# Redesigning a minibinder against an SCP2 domain-containing protein

The target is an SCP2 domain-containing protein from the Asgard group.

Target sequence: MPSFESKEQFQEVFNKFWEKALTFPEIIEKLAKSQVVVRFDVVDPEVNFTINFRDPGPNGEIGTLTFDSDVEPEIKVWSKSETTNKFWQGKLNTTVAMARGQVKLDGSVAKALGLLSKIKPLYAVFPEILKEMELENMIL

Starting binder sequence: DEEIVEAVMKFFEEFLEEVKELAEEGQFEYVEEVKSAFAEIMEEFLEEALEGDDDDDDDEEFEEKIEEGKEEVLERVEEFIEEAKARQ

Computed backbone of the complex, before any changes:
């Protein structure tokens, strides 16, 4: 099963991924209507990141991604990094994953579902980032 | 699988509680949006259950319970919207 080898690798992938995602304003604007802060707590390796659709960034950015954020989230999501990899490629059945404890959700279920329906266009972006970083072995 | 059914039913209850509150706050457009997302995600869940290599006959009873629960959730969301609009 493909998985991230280190926290640093995870952070590099997600920095590049989210930098690319922000170049699609039509997608980001739809997600930002939620006005939520989402924190992801990932293990194996242990790493966390927060995507903030509520508070604009220093230059008015919408949907900033921050590692080790102190901002209080409305939604917290826990998973292993290999599950995170499946999710962002659209290869994870989220309902089954939550039922089996592969994903743990804390916070608004309704808001999480609303975001989940709007994230789908990004599933094509994540494998492109993996390819650019020569991580084709992680593409599903 | 009885554990998965129980977890899914709990998820339905939590979803309904939140949607009722949103409807009472007058967020009808958003409620319609999350209702559509719920329906889409549950259809995908049920489709994946049918594509499995498992030939277990118990899967039909499991799927029927989830399908009935999904339909009830969608009906209850419509009721929440109608009830909240009637109060305006």
């Amino acid at each position: 099963m493909p998985s991230f080898e280190s926290k640093e690798q995870f952070q590099e992938v997600f920095n590049k991924f989210w930098e690319k995602a922000l170049t699609f304003p039509e997608i980001i604007e739809k997600l930002a209507k939620s006005q939520v802060v989402v924190r992801f707590d990932v293990v194996d390796p242990e790493v966390n990141f927060t995507i903030n659709f509520r508070d604009p960034g220093p230059n008015g950015e919408i949907g900033t991604l921050t590692f080790d954020s102190d901002v209080e989230p409305e939604i917290k999501v826990w998973s292993k990094s290999e599950t995170t990899n499946k999710f962002w490629q659209g290869k994870l059945n989220t309902t089954v994953a939550m039922a089996r404890g592969q994903v743990k959700l804390d916070g608004s279920v309704a808001k999480a579902l609303g975001l989940l329906s709007k994230i789908k266009p990004l599933y094509a972006v994540f494998p492109e980032i993996l390819k650019e970083m020569e991580l084709e072995n992680m593409i599903l | 699988d009885e554990e998965i059914v129980e977890a899914v039913m709990k998820f339905f209850e939590e979803f309904l509680e939140e949607v009722k509150e949103l409807a009472e706050e007058g967020q009808f457009e958003y409620v319609e949006e999350v209702k559509s997302a719920f329906a889409e995600i549950m259809e995908e869940f049920l489709e994946e259950a049918l594509e499995g290599d498992d030939d277990d006959d118990d899967d039909e009873e499991f799927e029927e319970k989830i399908e009935e629960g999904k339909e009830e959730v969608l009906e209850r969301v419509e009721e929440f919207i109608e009830e909240a609009k009637a109060r305006q």

All structures and changes in binding described here come from computation, not from experiment.

## Design 1: L22V

Leu22, in the binder's first helix, only grazes the target's Ala110. With valine in its place, predicted binding is reduced, and the starting design remains the running best. The variant cannot be placed reliably on the target, so there are no contacts to explain the loss. One possibility is that valine, branched close to the backbone, suits the helix less well.

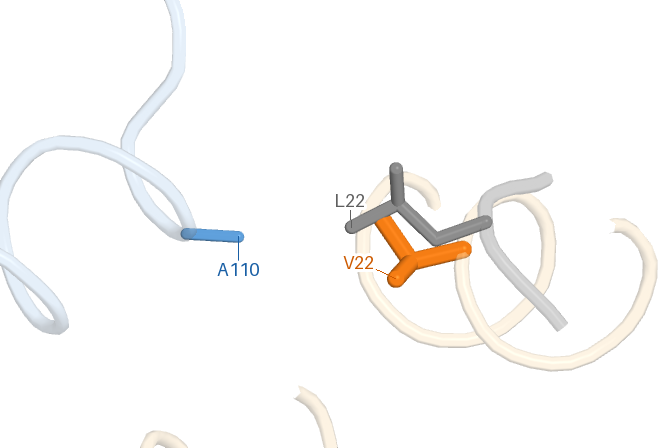
L22V beside target Ala110, with the old side chain in gray, the new one in orange and the target in blue. In every panel, a dashed line is a polar contact in that particular model; the discussion ignores those that don't recur across predictions.

## Design 2: I41L

In the binder's second helix, Ile41 rests against target Leu113 and Leu116. Replacing it with leucine leaves predicted binding essentially unchanged, so isoleucine stays. Leu41 keeps the contact with Leu113 and exchanges Leu116 for target Thr95, apparently an even trade.

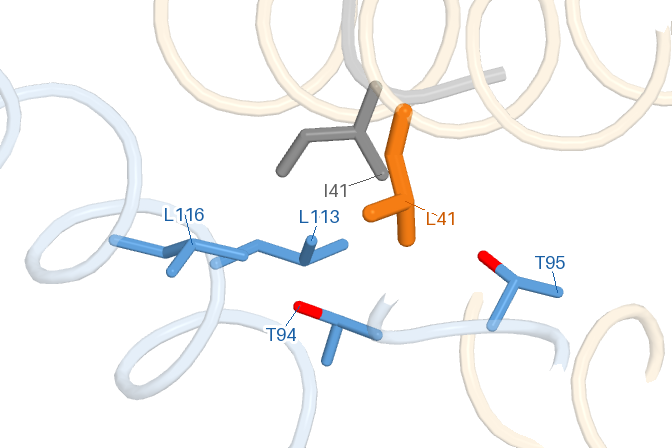
I41L with target Thr94, Thr95, Leu113 and Leu116.

## Design 3: E18L, M42I and F45V

Binder Glu18 lies against target Ser108, Val109 and Ala110, hydrogen bonding to the serine and to the backbone of the other two. Binder Met42 brushes target Thr95, while binder Phe45 covers Thr95 and Val96. They become leucine, isoleucine and valine, respectively.

Predicted binding is greatly reduced, and the set is discarded. No trustworthy bound structure emerges. Leucine cannot make glutamate's side-chain hydrogen bonds, and valine offers less surface than phenylalanine, but the blame cannot be assigned to one replacement.

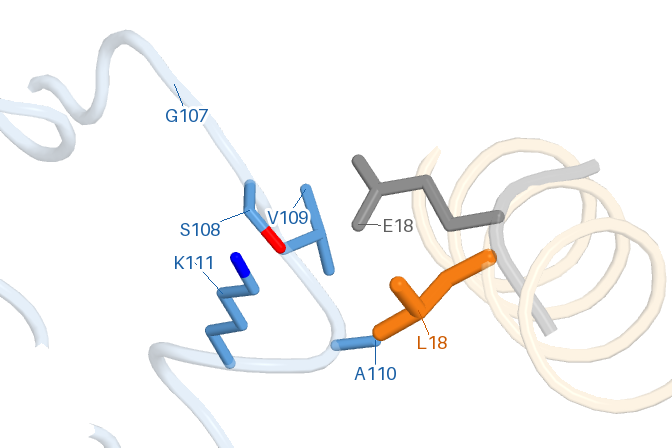
E18L laid onto the earlier design's pose, with target Gly107 through Lys111.

## Design 4: E14K

Glu14, in the binder's first helix, makes only glancing contact with target Val109. Reversing its charge with lysine improves predicted binding, and this becomes the running best. Lys14 lies against Val109 and hydrogen bonds to the backbone of target Gly107. Its long carbon chain probably supplies the packing while carrying an amino group to a loop carbonyl, to which a charged glutamate could not donate a hydrogen bond.

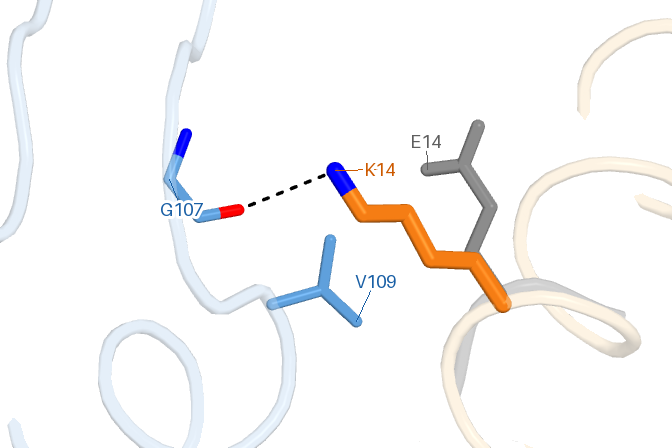
E14K with target Gly107 and Val109.

## Design 5: L22Y and Y30F

Binder Leu22, at the edge of target Ala110, becomes tyrosine, and binder Tyr30, which leans on target Lys111 from the second helix, becomes phenylalanine. Predicted binding is improved, and both replacements are carried forward.

Phe30 packs against both Ala110 and Lys111, while Tyr22 skims those residues and target Ser108. The rings may cover this patch more fully, although their separate contributions are unknown.

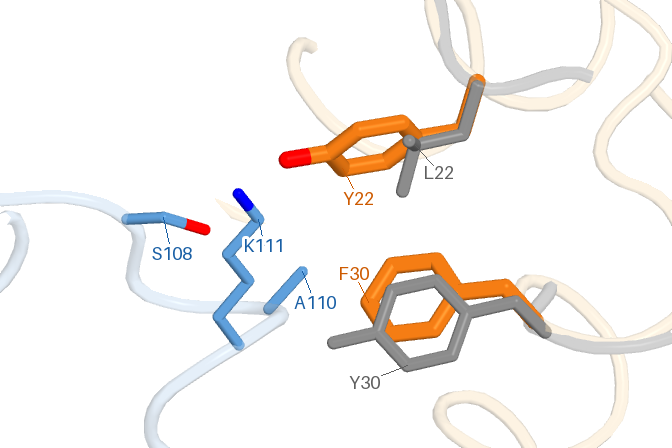
Y30F and L22Y with target Ser108, Ala110 and Lys111.

## Design 6: K14E, V34W and F45Y

Binder Lys14, which contacts target Gly107 and Val109, reverts to glutamate. In the second helix, Val34, against target Ala110, becomes tryptophan, and Phe45, against target Thr95 and Val96, becomes tyrosine. Together they reduce predicted binding, and the running best stands.

Glu14 still meets Val109 but lacks the bond to Gly107. Trp34 adds target Lys111, and Tyr45 keeps the old partners. Binder Phe11 shifts from target Val109 and Leu113 to Met98, and binder Phe15 also leaves Val109. Design 4 suggests that the reversion contributes, and the bulky tryptophan may disturb the packing as well.

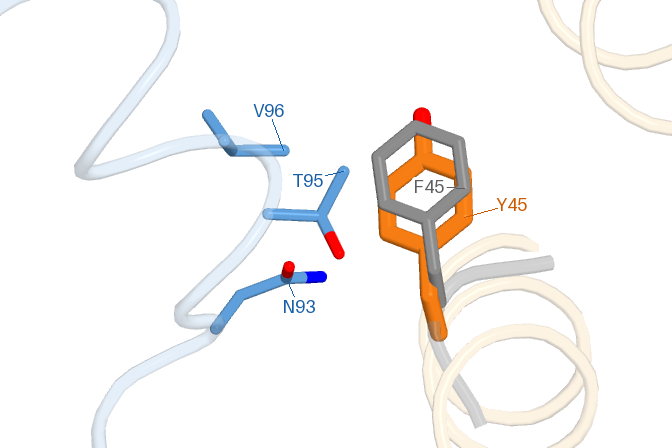
F45Y with target Asn93, Thr95 and Val96.

## Design 7: I4E, A7V and E13R

Along the binder's first helix, Ile4 and Ala7 both touch target Ala99, whereas Glu13 has no lasting contact. With glutamate, valine and arginine in their respective places, predicted binding improves, and all three join the running best.

Glu4 retains Ala99 and forms a salt bridge with target Arg100. Val7 also sits on Ala99, and Arg13 stays free of the target. Binder Val8 gains target Thr95 and Ala99, binder Phe11 trades target Leu113 for Met98, and binder Phe30 loses target Ala110. The charge pair and fuller packing around Ala99 are plausible causes, though neither is tested alone.

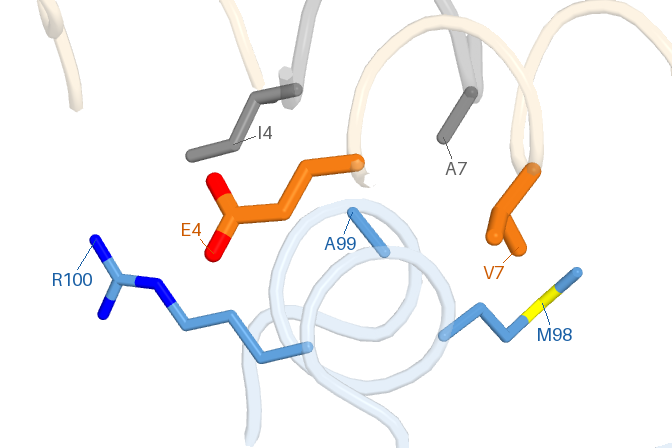
I4E and A7V with target Met98, Ala99 and Arg100.

## Design 8: E44N

Glu44, in the binder's second helix, forms a salt bridge with target Lys120. When the shorter, neutral asparagine takes over, predicted binding is about the same, and Glu44 is retained. Asn44 hardly reaches the lysine. The bridge seems to contribute little, perhaps because water competes for both charges.

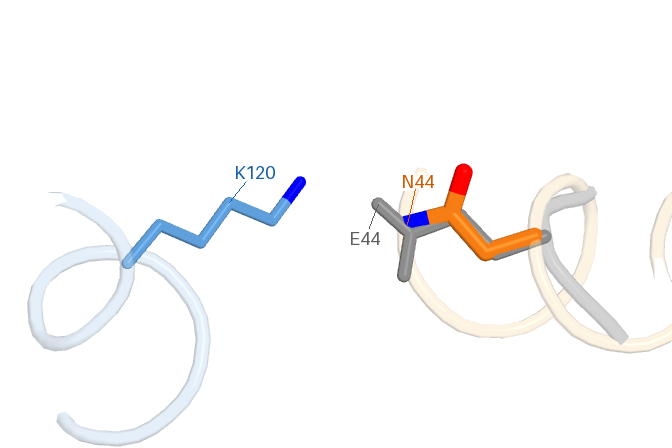
E44N with target Lys120.

## Design 9: E3G, G52E and D55Y

The replacements fall on Glu3 in the binder's first helix and on Gly52 and Asp55 in a binder loop, none of which steadily touches the target. Predicted binding is effectively unchanged, and none is adopted. The new glycine, glutamate and tyrosine find no stable partners either, which probably accounts for the result.

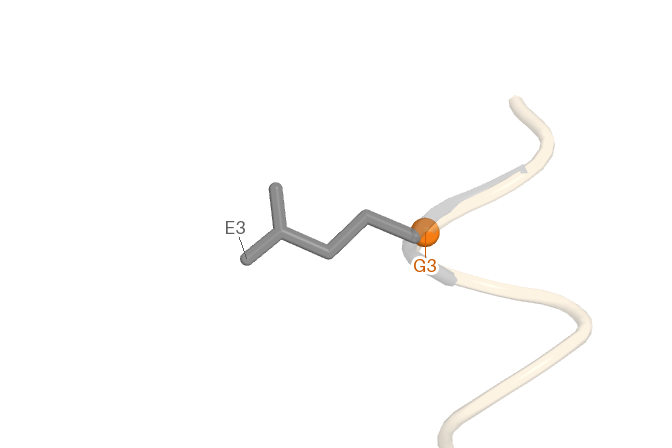
E3G, with no target residue near enough to draw.

## Design 10: I41A and E63A

Alanine replaces both binder Ile41, which contacts target Leu113 and Leu116, and Glu63, a third-helix binder residue with no steady contact. Predicted binding holds roughly level, so the running best stays.

Ala41 only brushes target Thr95 and Leu113, but binder Ala37 now settles against Leu113. That may compensate, or, as Design 2 also suggests, position 41 may simply be tolerant.

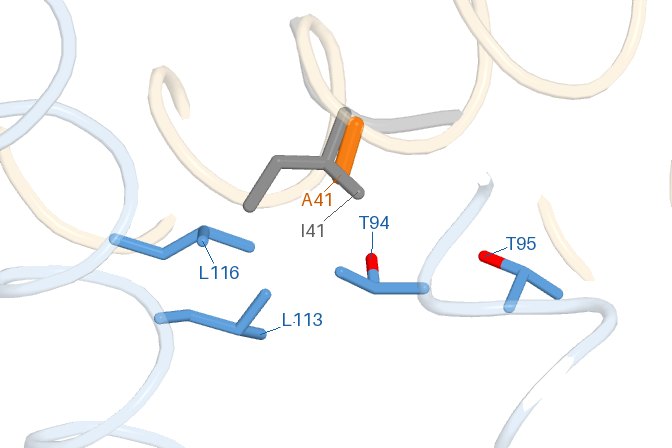
I41A with target Thr94, Thr95, Leu113 and Leu116.

## Design 11: A37L, G52E and I81L

Ala37, in the binder's second helix, lightly touches target Leu113, Gly114 and Ser117. It becomes leucine, alongside replacements at binder Gly52 and third-helix Ile81, both without steady target contacts. The result is a large reduction in predicted binding, and all three are dropped.

Leu37 presses on Gly114 and Ser117, binder Phe30 regains target Ala110, and the other replaced residues remain unengaged. Leucine may be too bulky this close to the target helix, though I81L could instead affect the binder's fold.

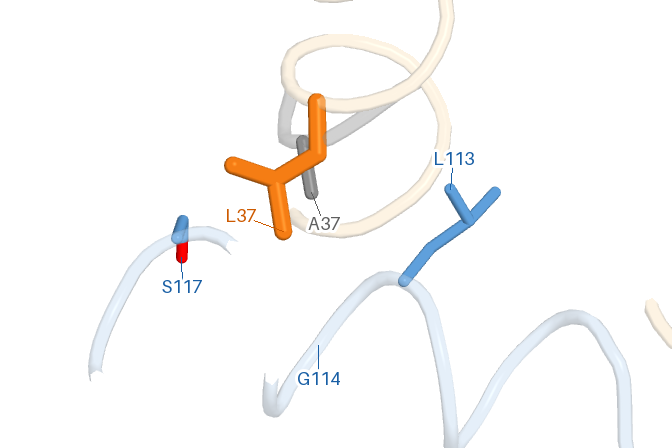
A37L with target Leu113, Gly114 and Ser117.

## Design 12: G52E

The binder's loop residue Gly52, which has no regular target partner, now becomes glutamate on its own. Predicted binding is unchanged overall, and glycine stays. Glu52 likewise makes no lasting contact, which points to A37L, I81L or their combination as the likelier source of the loss in Design 11.

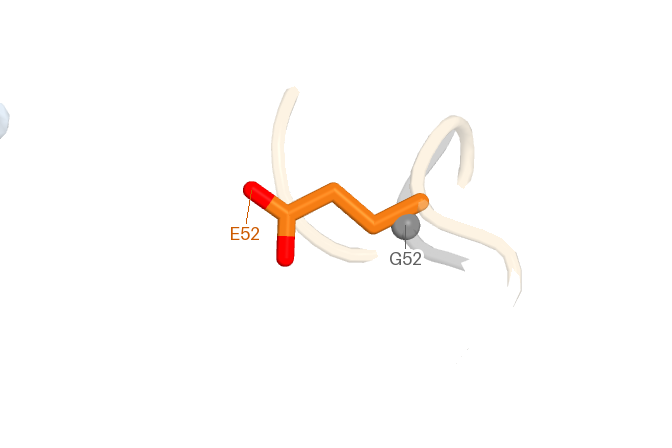
G52E, with no target residue within drawing range.

## Design 13: E18D

Aspartate keeps the charge of binder Glu18 but shortens the side chain that packs and hydrogen bonds along target Ser108, Val109 and Ala110. This reduces predicted binding, so glutamate remains.

Asp18 preserves the backbone hydrogen bonds and the packing on Ala110, but loses the bond to Ser108 and the packing on Ser108 and Val109. Elsewhere, binder Phe11 regains target Leu113. Val109 and Ala110 begin a target helix, where exposed backbone NH groups welcome a carboxylate. Glutamate's extra length probably lets it cap that helix and engage the serine too.

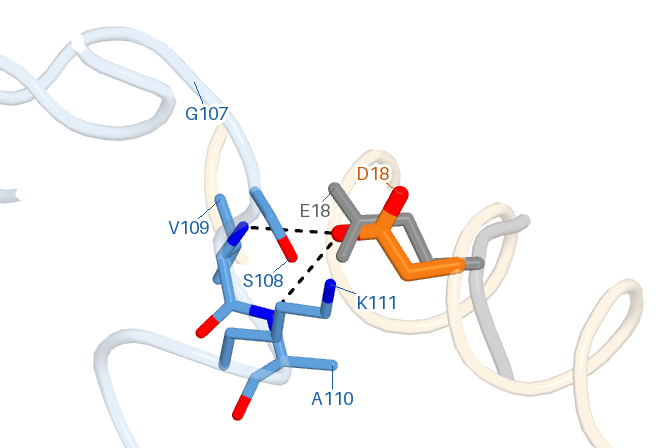
E18D with target Gly107 through Lys111.

## Design 14: E18S, A37Q and I41L

Serine replaces binder Glu18 at the target's Ser108 to Ala110 stretch. Binder Ala37, close to target Leu113, Gly114 and Ser117, becomes glutamine, and binder Ile41, on Leu113 and Leu116, becomes leucine. Predicted binding is sharply reduced, and nothing is carried forward.

Ser18 keeps only a hydrogen bond to the Ala110 backbone. Gln37 lies against Leu113 and Ser117, while Leu41 touches Leu116 and makes a backbone hydrogen bond with target Asn93. Binder Tyr22 and Phe30 gain packing around Ala110, but binder Val8 loses target Thr95 and Ala99, and binder Phe11 loses target Leu105. Since I41L alone is neutral in Design 2, the other replacements are the stronger suspects.

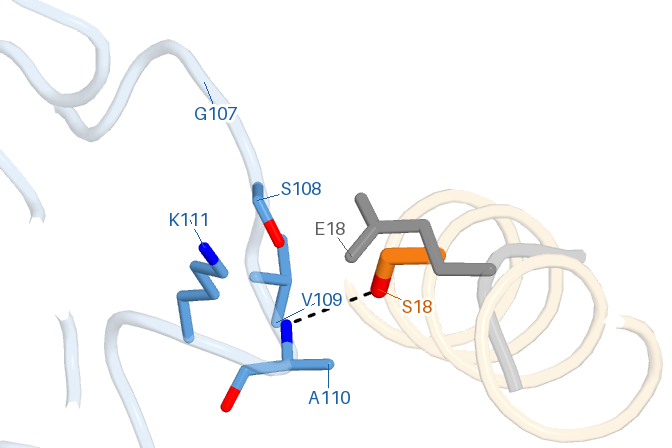
E18S with target Gly107 through Lys111.

## Design 15: F11Y, Y22H and F38W

Binder Phe11, nestled among target Met98, Leu105 and Val109, becomes tyrosine. Binder Tyr22, skimming target Ser108, Ala110 and Lys111, becomes histidine, and binder Phe38, on target Leu113, becomes tryptophan. The combination greatly reduces predicted binding and is set aside.

Tyr11 hydrogen bonds to the Leu105 backbone but leaves Val109, His22 has no steady contact, and Trp38 stays on Leu113. Binder Phe30 and Ala37 pick up Ala110 and Leu113, respectively. Burying a hydroxyl or fitting a larger ring may cost more than these gains repay, but the causes cannot be separated.

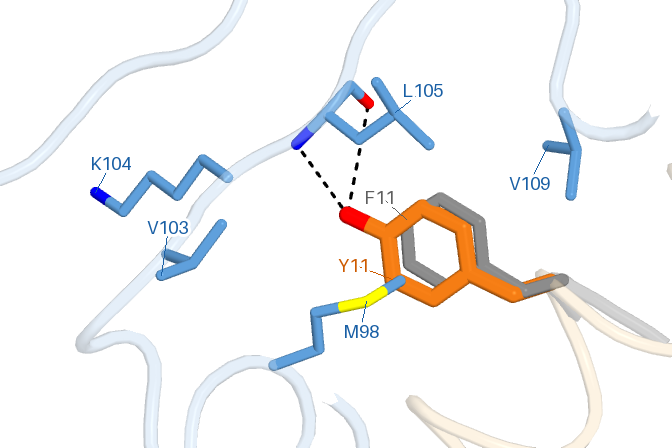
F11Y with target Met98, Val103, Lys104, Leu105 and Val109.

## Design 16: V7Y

Val7, in the binder's first helix, sits on target Ala99. With tyrosine there, predicted binding is reduced, and valine is kept. Tyr7 contacts target Met98 instead, and binder Val8 loses target Thr95. The ring is probably too large for a spot that accommodates alanine or valine.

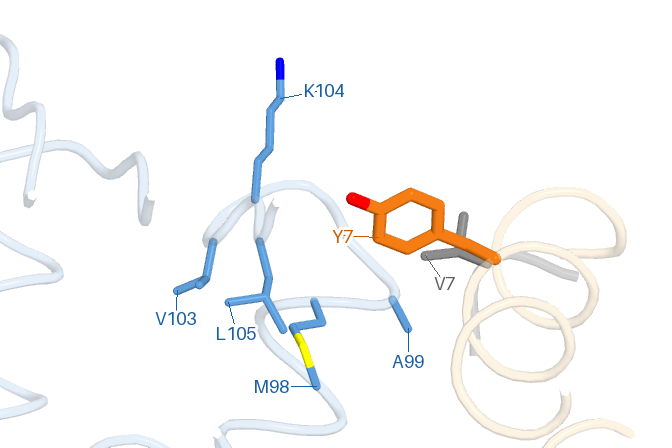
V7Y with target Met98, Ala99, Val103, Lys104 and Leu105.

## The final design

The overall best is Design 7, which carries I4E, A7V, E13R, E14K, L22Y and Y30F. Its predicted binding is greatly improved over the start, and its interface is modelled with confidence.

Final binder sequence: DEEEVEVVMKFFRKFLEEVKEYAEEGQFEFVEEVKSAFAEIMEEFLEEALEGDDDDDDDEEFEEKIEEGKEEVLERVEEFIEEAKARQ

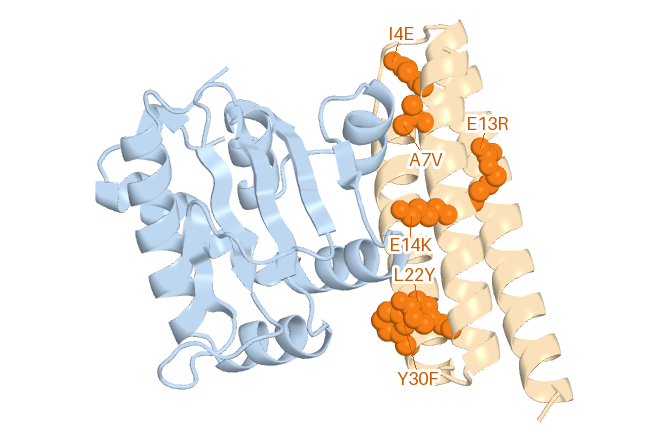
The final complex, with the target in pale blue, the binder in pale orange and side chains that differ from the start as orange spheres.

## What this target wants from a binder

The predictions favor a nonpolar face spread across two binder helices. Phe11, Phe15 and Phe38 cover the target patch formed by Met98, Leu105, Val109, Ala110 and Leu113. Compact valines at binder positions 7 and 8 meet target Ala99, while binder Phe45 lies over target Thr95 and Val96. Binder Tyr22 and Phe30 are favored as a pair near target Lys111.

Among the binder's polar residues, the clearest preferences are glutamate at 18, long enough to engage target Ser108 and the adjoining backbone, and lysine at 14, reaching target Gly107. Glutamate at 4, opposite target Arg100, belongs to a favorable combination. Binder positions 41 and 44 appear forgiving, and the loop replacements bring no predicted gain.

The predictions argue against shortening binder Glu18 or placing a large ring at position 7. More tentatively, because the evidence comes from combined replacements, they also discourage bulkier residues at binder positions 34 and 37 and departures from phenylalanine at 11, 38 and 45.